# Shaping a minibinder against a bacterial single-stranded DNA-binding protein

The surface covered by this 94-residue minibinder was mostly β-strand, with a few adjoining loops. It belonged to a bacterial single-stranded DNA-binding protein and offered hydrophobic and aromatic side chains among many charged ones. All structures and outcomes here were computed, and none was measured.

Target sequence: MNINQLVVAGRLTKDAENSQTQKGTSMSKFRLAVNDRRNDDTLFLNVLCFGKMAEALGPHLNKGLLVGVQGKLKIDDYEDKEGVKRTSVCVMADDISLGPKNGDGASKSKSSESSDESVPF

Starting binder: GGPSPLAINVPKEKEDELKEILEKNADEILAKYKKKDNVIFIVKLDSEEELEKLKEKIKEKGLEKDVELFGNDNVIVWEEDGKKVYLPAIYYER

Computed backbone of the complex, before any changes:
């Protein structure tokens, strides 16, 4: 049984970096902040996107945009320049869904607080 | 477009020979990825002249047929916790 799929939603921490590989394949790379409101934690995930999806979506992948990502988890061990063993973690995107543009997740309207002291009825 | 960072793929049995060349002829070894049958080194070079000298040393040691060189467009760079992470794009491209 071979199953490797991950589904996450989050906001870009900065504009995606768009480039091409040596073969001329379009690539978009970005980092998502995925919030967990229950414990006030944030998970950060690196995402790679290739091909026609990167070409079409890359210019729209801007800081603060809410996106959903379905893809494969890729984990690689390597030695850094100091000889220390490290692990890289990223999501290779199979699908990206763009959330609503501009401000849909961030209303700055002030809340009006009602006084607990109400007129007796 | 510069010559750095450079990704170099080599068969696993030639890892030590290439490492010796890189330690003498590259500015820095930035990362090493060890796979089942091969190793990828990611290195820093300061100039195109250093790249050409490195290629000459690889050829002198009889490794020209064994190695595959990829330019900086094939190295993915991220910053995590103030450190740069270098990834060989050939293992991530779909």

In the starting model, binder Leu30 and Lys32 paired backbone to backbone with target Lys81 and Glu79. Binder Ile76, Trp78 and Tyr92 gathered around the target's Leu48. Each step swapped binder residues in the incumbent, the best design up to that point.

## Step 1: p.Tyr33Asn and p.Asp73Ser

The pair p.Tyr33Asn and p.Asp73Ser ranked level with the incumbent, which stayed. On the binder's second strand, Tyr33 had rested against target Asp76 and Tyr78, whereas asparagine only grazed that strand. Binder Leu87 moved against target Tyr78 and Ser88, perhaps compensating. Loop position 73 skimmed target residues 20–22 both before and after.

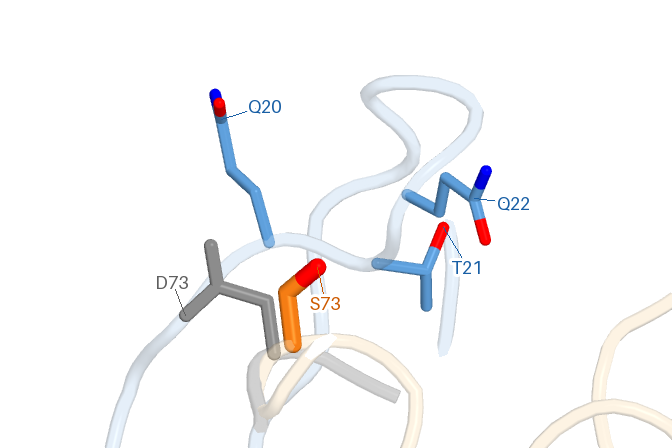
The p.Asp73Ser swap beside target Gln20, Thr21 and Gln22, with the old side chain gray, the new one orange and target residues blue. These views use one predicted model apiece and draw its polar contacts as dashes; some don't hold up in repeat predictions, and the text doesn't count them.

## Step 2: p.Leu69Tyr

Swapping in p.Leu69Tyr made no real difference by the score, and it was dropped. Neither side chain at this fourth-strand position kept a lasting contact with the target.

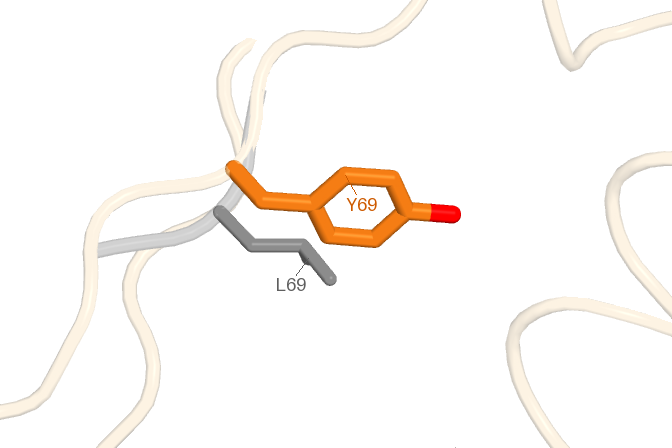
The p.Leu69Tyr swap, with no target residue near enough to draw.

## Step 3: p.Tyr91Phe

With p.Tyr91Phe, the design matched the incumbent in silico and did not replace it. This loop tyrosine had only brushed target Lys74, and phenylalanine made no persistent contact, so the hydroxyl seemed dispensable.

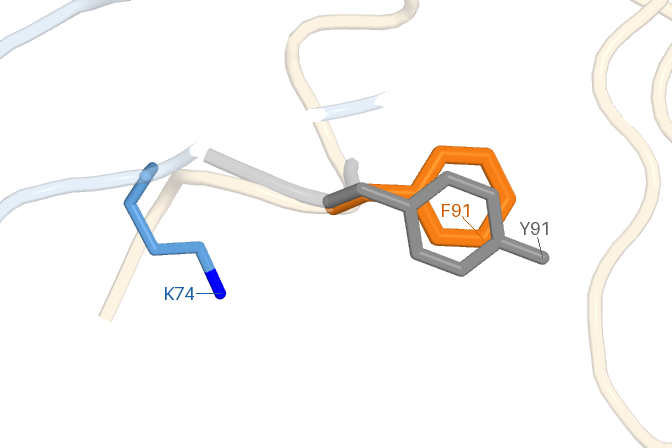
The p.Tyr91Phe swap near target Lys74.

## Step 4: p.Ile76Ala

The p.Ile76Ala variant tied with the incumbent and was set aside. Isoleucine, on the fifth strand, had covered target Met27 and Leu48, while alanine met Lys29 instead. Binder Trp78 gained contact with target Arg31, one of several shifts that may have offset the lost hydrophobic packing.

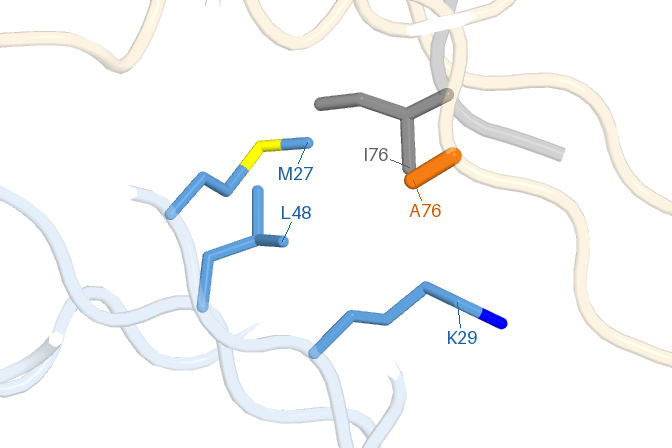
The p.Ile76Ala swap among target Met27, Lys29 and Leu48.

## Step 5: p.Lys32Val

After p.Lys32Val, the ranking held steady, as did the incumbent. Valine preserved the backbone hydrogen bond to target Glu79 but gave up lysine's packing and salt bridge there. Binder Lys34 took over the bridge, plausibly cushioning the loss.

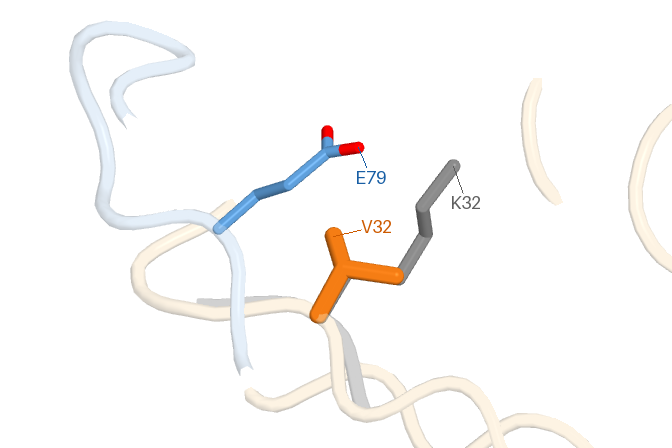
The p.Lys32Val swap opposite target Glu79.

## Step 6: p.Lys32Leu and p.Tyr33Ser

Together, p.Lys32Leu and p.Tyr33Ser underperformed in silico and were discarded. Leucine kept the backbone bond and packing with target Glu79, and binder Lys34 again supplied the salt bridge. Serine lost tyrosine's close fit against target Asp76 and Tyr78. Farther off, hydrogen bonds from binder Asn74 to target Gln22 and from binder Glu93 to target Thr21 disappeared. Neither swap was tested alone, so the cost could not be assigned.

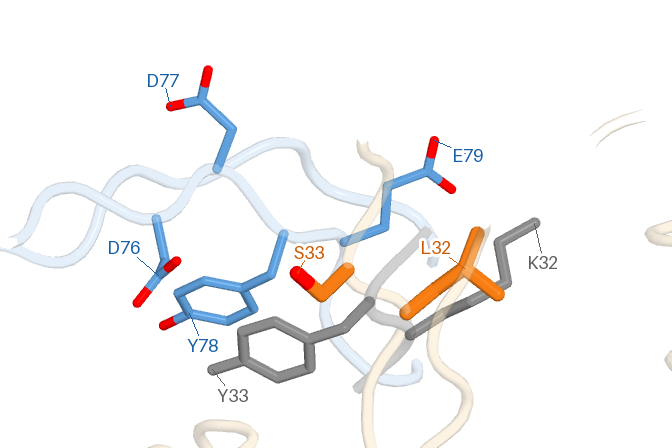
The p.Lys32Leu and p.Tyr33Ser swaps along target Asp76, Asp77, Tyr78 and Glu79.

## Step 7: p.Tyr33Asn

On its own, p.Tyr33Asn ranked alongside the incumbent and was not kept. As in step 1, asparagine made only glancing contact with target Asp77 and Tyr78, and binder Glu80 lost its salt bridge to target Arg31. Neither that bridge nor a ring at position 33 appeared essential.

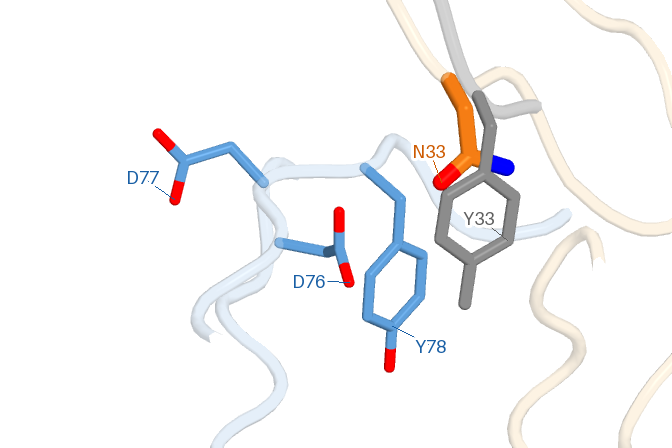
The p.Tyr33Asn swap facing target Asp76, Asp77 and Tyr78.

## Step 8: p.Ala31Phe and p.Tyr33His

Combining p.Ala31Phe with p.Tyr33His gave a design that was inferior by the score, so the incumbent stood. Phenylalanine pressed against target Tyr78 and Asp80, which alanine had scarcely reached. Histidine retained target Tyr78 but let go of Asp76. The new bulk may have strained the paired strands, although either swap could have been responsible.

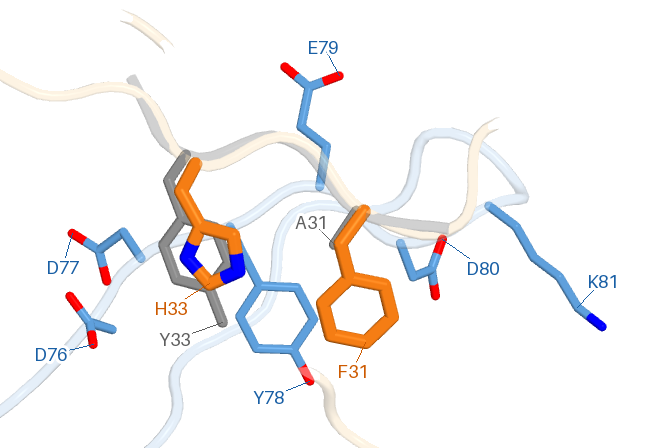
The p.Ala31Phe and p.Tyr33His swaps beside target residues Asp76 through Lys81.

## Step 9: p.Tyr33Trp and p.Asp73Ala

The design carrying p.Tyr33Trp and p.Asp73Ala outperformed the incumbent in silico and took its place. Tryptophan lay against target Asp76 and Tyr78, as tyrosine had, but with a broader ring. Alanine settled onto target Thr21, which aspartate had only skimmed, and binder Lys83 gained a salt bridge to target Asp80. The larger aromatic face or the uncharged loop residue could each have helped, and no variant separated them.

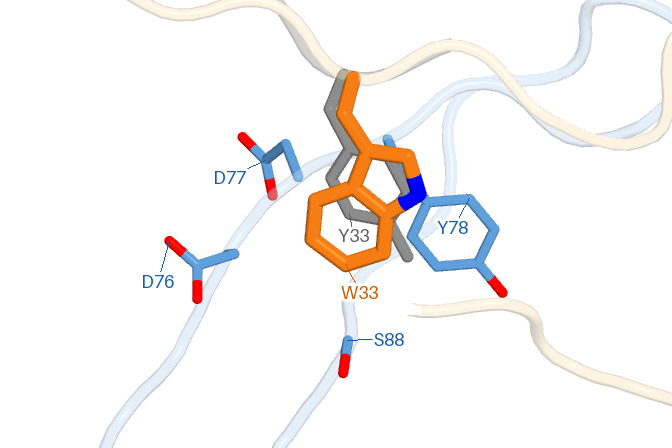
The p.Tyr33Trp swap with target Asp76, Asp77, Tyr78 and Ser88.

## Step 10: p.Leu30Pro and p.Lys32Asn

Introducing p.Leu30Pro and p.Lys32Asn sent the design far lower in the ranking, and both were dropped. The original residues had paired with the backbone of target Lys81 and Glu79, but the variant could not be placed reliably on the target. Proline lacks an amide hydrogen and fits poorly in strands, making it a plausible but unproven cause.

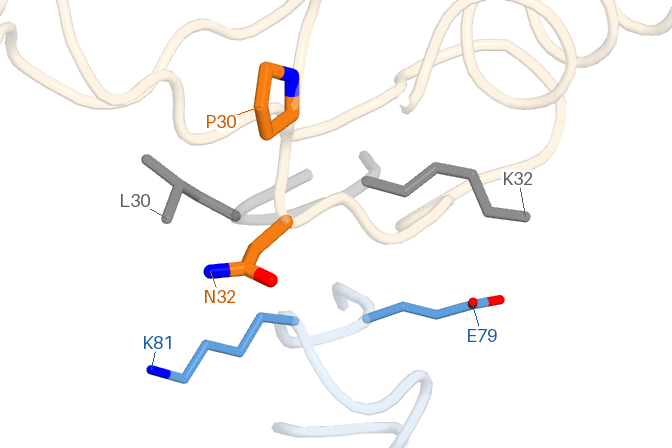
The p.Leu30Pro and p.Lys32Asn swaps, overlaid on the earlier design's pose, with target Glu79 and Lys81.

## Step 11: p.Ala73Tyr

By the score, p.Ala73Tyr was on a par with the incumbent, so alanine remained. Tyrosine leaned on target Thr21 just as alanine had, and its extra bulk found no new partner.

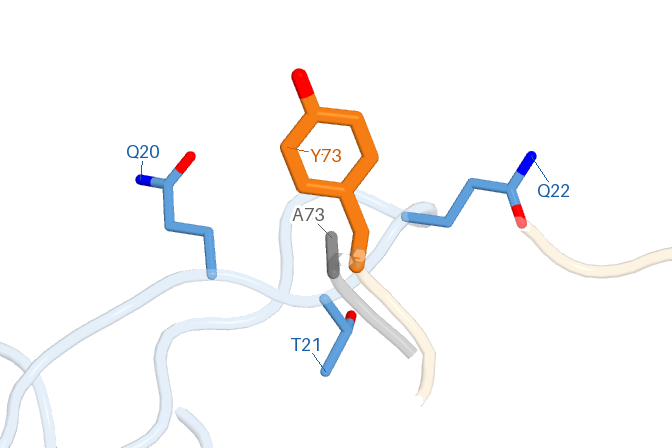
The p.Ala73Tyr swap next to target Gln20, Thr21 and Gln22.

## Step 12: p.Asn74Ser

The p.Asn74Ser design ranked higher and became the incumbent. This loop asparagine had nestled against target Gln22, hydrogen bonding to its side chain and backbone. Serine kept hydrogen bonding to Gln22 without the packing, and binder Lys83 lost its bridge to target Asp80. The contacts did not explain the gain, though a shorter polar side chain may have suited the loop.

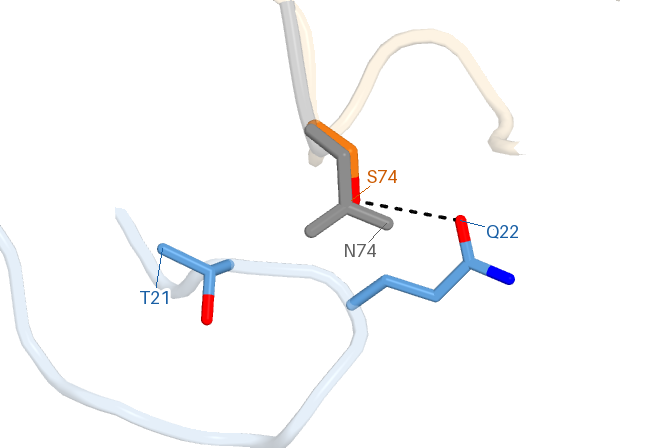
The p.Asn74Ser swap beside target Thr21 and Gln22.

## Step 13: p.Leu30Phe

With p.Leu30Phe, the design was far inferior by the score and was discarded. Leucine's backbone bond to target Lys81 gave way to a model with no trustworthy binding position. Phenylalanine can make the same backbone bond, so side-chain shape probably mattered.

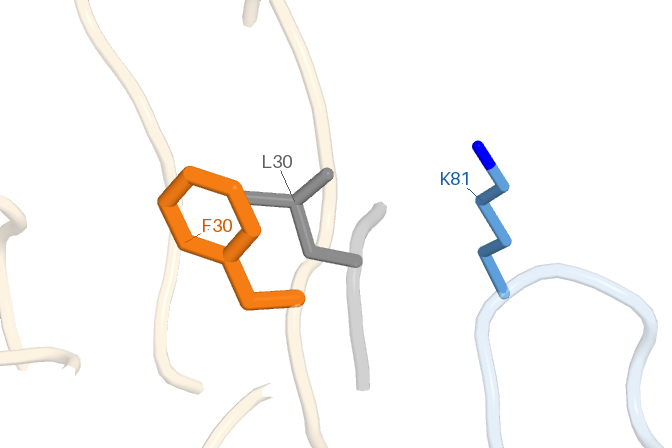
The p.Leu30Phe swap, overlaid on the earlier design's pose, near target Lys81.

## Step 14: p.Arg94Trp

At the binder's C-terminus, p.Arg94Trp left the ranking essentially unchanged and was not retained. In the incumbent, arginine had hovered near target Phe50, Gly51 and Lys52. Tryptophan merely brushed target Lys23, apparently finding no pocket.

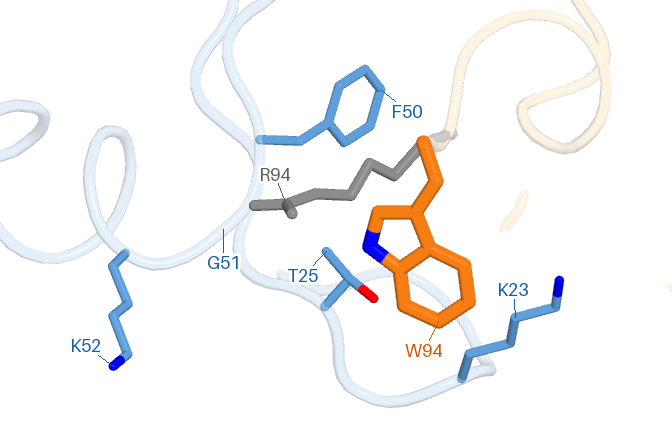
The p.Arg94Trp swap with target Lys23, Thr25, Phe50, Gly51 and Lys52.

## Step 15: p.Tyr91Leu

The p.Tyr91Leu variant proved superior by the score and was carried forward. Like tyrosine, leucine hardly met target Lys74. Elsewhere, binder Trp33 reached target Ser88, and binder Arg94 formed a salt bridge with target Asp94. Since phenylalanine had been neutral in an earlier background, the smaller, nonaromatic side chain may have helped indirectly by letting the tail settle.

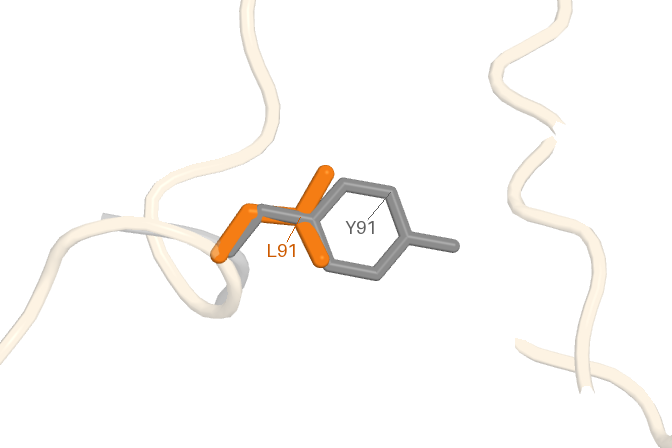
The p.Tyr91Leu swap, with no target residue within drawing range.

## Step 16: p.Leu30Ala

In silico, p.Leu30Ala underperformed by a wide margin, and leucine stayed. The backbone bond to target Lys81 survived, and binder Glu28 even added packing there, so the contacts did not account for the drop. With both smaller and larger replacements faring poorly, leucine may have been supporting the binder's own strand.

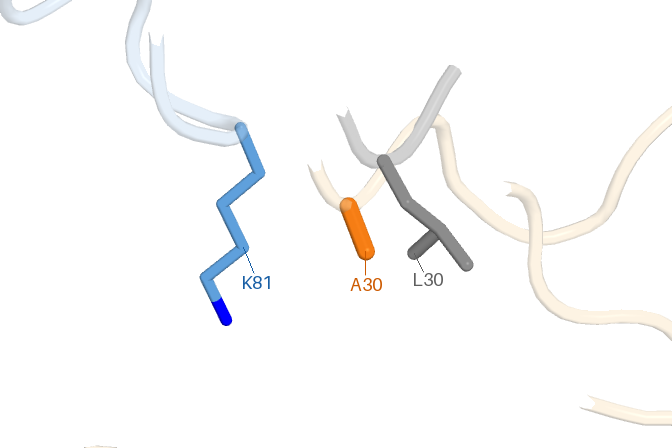
The p.Leu30Ala swap opposite target Lys81.

## Step 17: p.Phe70Trp

The p.Phe70Trp design ranked far lower and was not adopted. On the fourth strand, phenylalanine had lightly touched target Gln22 and Lys23, while tryptophan grazed only Gln22. Binder Ala73 lost target Thr21, and binder Ser74 lost its bond to the Gln22 backbone, suggesting that the larger ring displaced their loop.

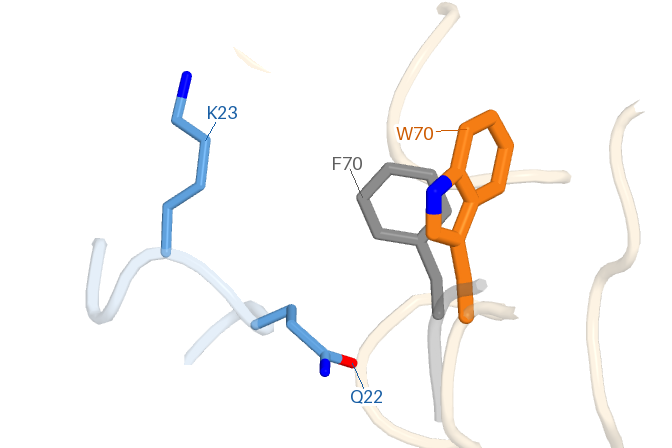
The p.Phe70Trp swap near target Gln22 and Lys23.

## The final design

The overall best came from step 15 and carried p.Tyr33Trp, p.Asp73Ala, p.Asn74Ser and p.Tyr91Leu. It ranked far higher than the starting design, with a confidently predicted interface.

Final binder: GGPSPLAINVPKEKEDELKEILEKNADEILAKWKKKDNVIFIVKLDSEEELEKLKEKIKEKGLEKDVELFGNASVIVWEEDGKKVYLPAILYER

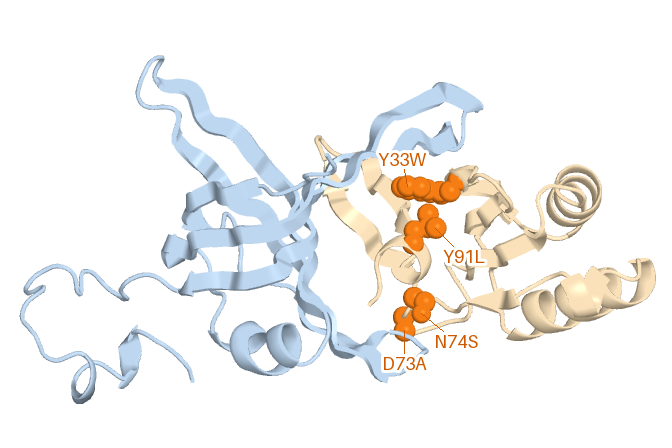
The whole final complex, with the target pale blue, the binder pale orange and side chains that differ from the start as orange spheres.

## What this target wants from a binder

The predictions favored a binder strand paired with target Glu79 and Lys81, with leucine at binder position 30. Position 32 tolerated valine, with Lys34 supplying the charge. Tryptophan at 33, lying across target Asp76, Tyr78 and Ser88, was favored in combination with alanine at 73.

Binder Trp78 and Tyr92 carried much of the modelled packing around target Leu48, while Glu80 and Glu93 provided polar links to target Arg31 and Thr21, respectively. None of these four was varied. Nearby, binder Ile76 could shrink without an evident cost.

Beside target Thr21 and Gln22, the predictions favored an uncharged residue at binder position 73 and a small hydrogen-bonding serine at 74. They also preferred leucine to tyrosine at 91. They argued against replacing Leu30, enlarging Phe70, or repeating the paired swaps p.Lys32Leu with p.Tyr33Ser and p.Ala31Phe with p.Tyr33His.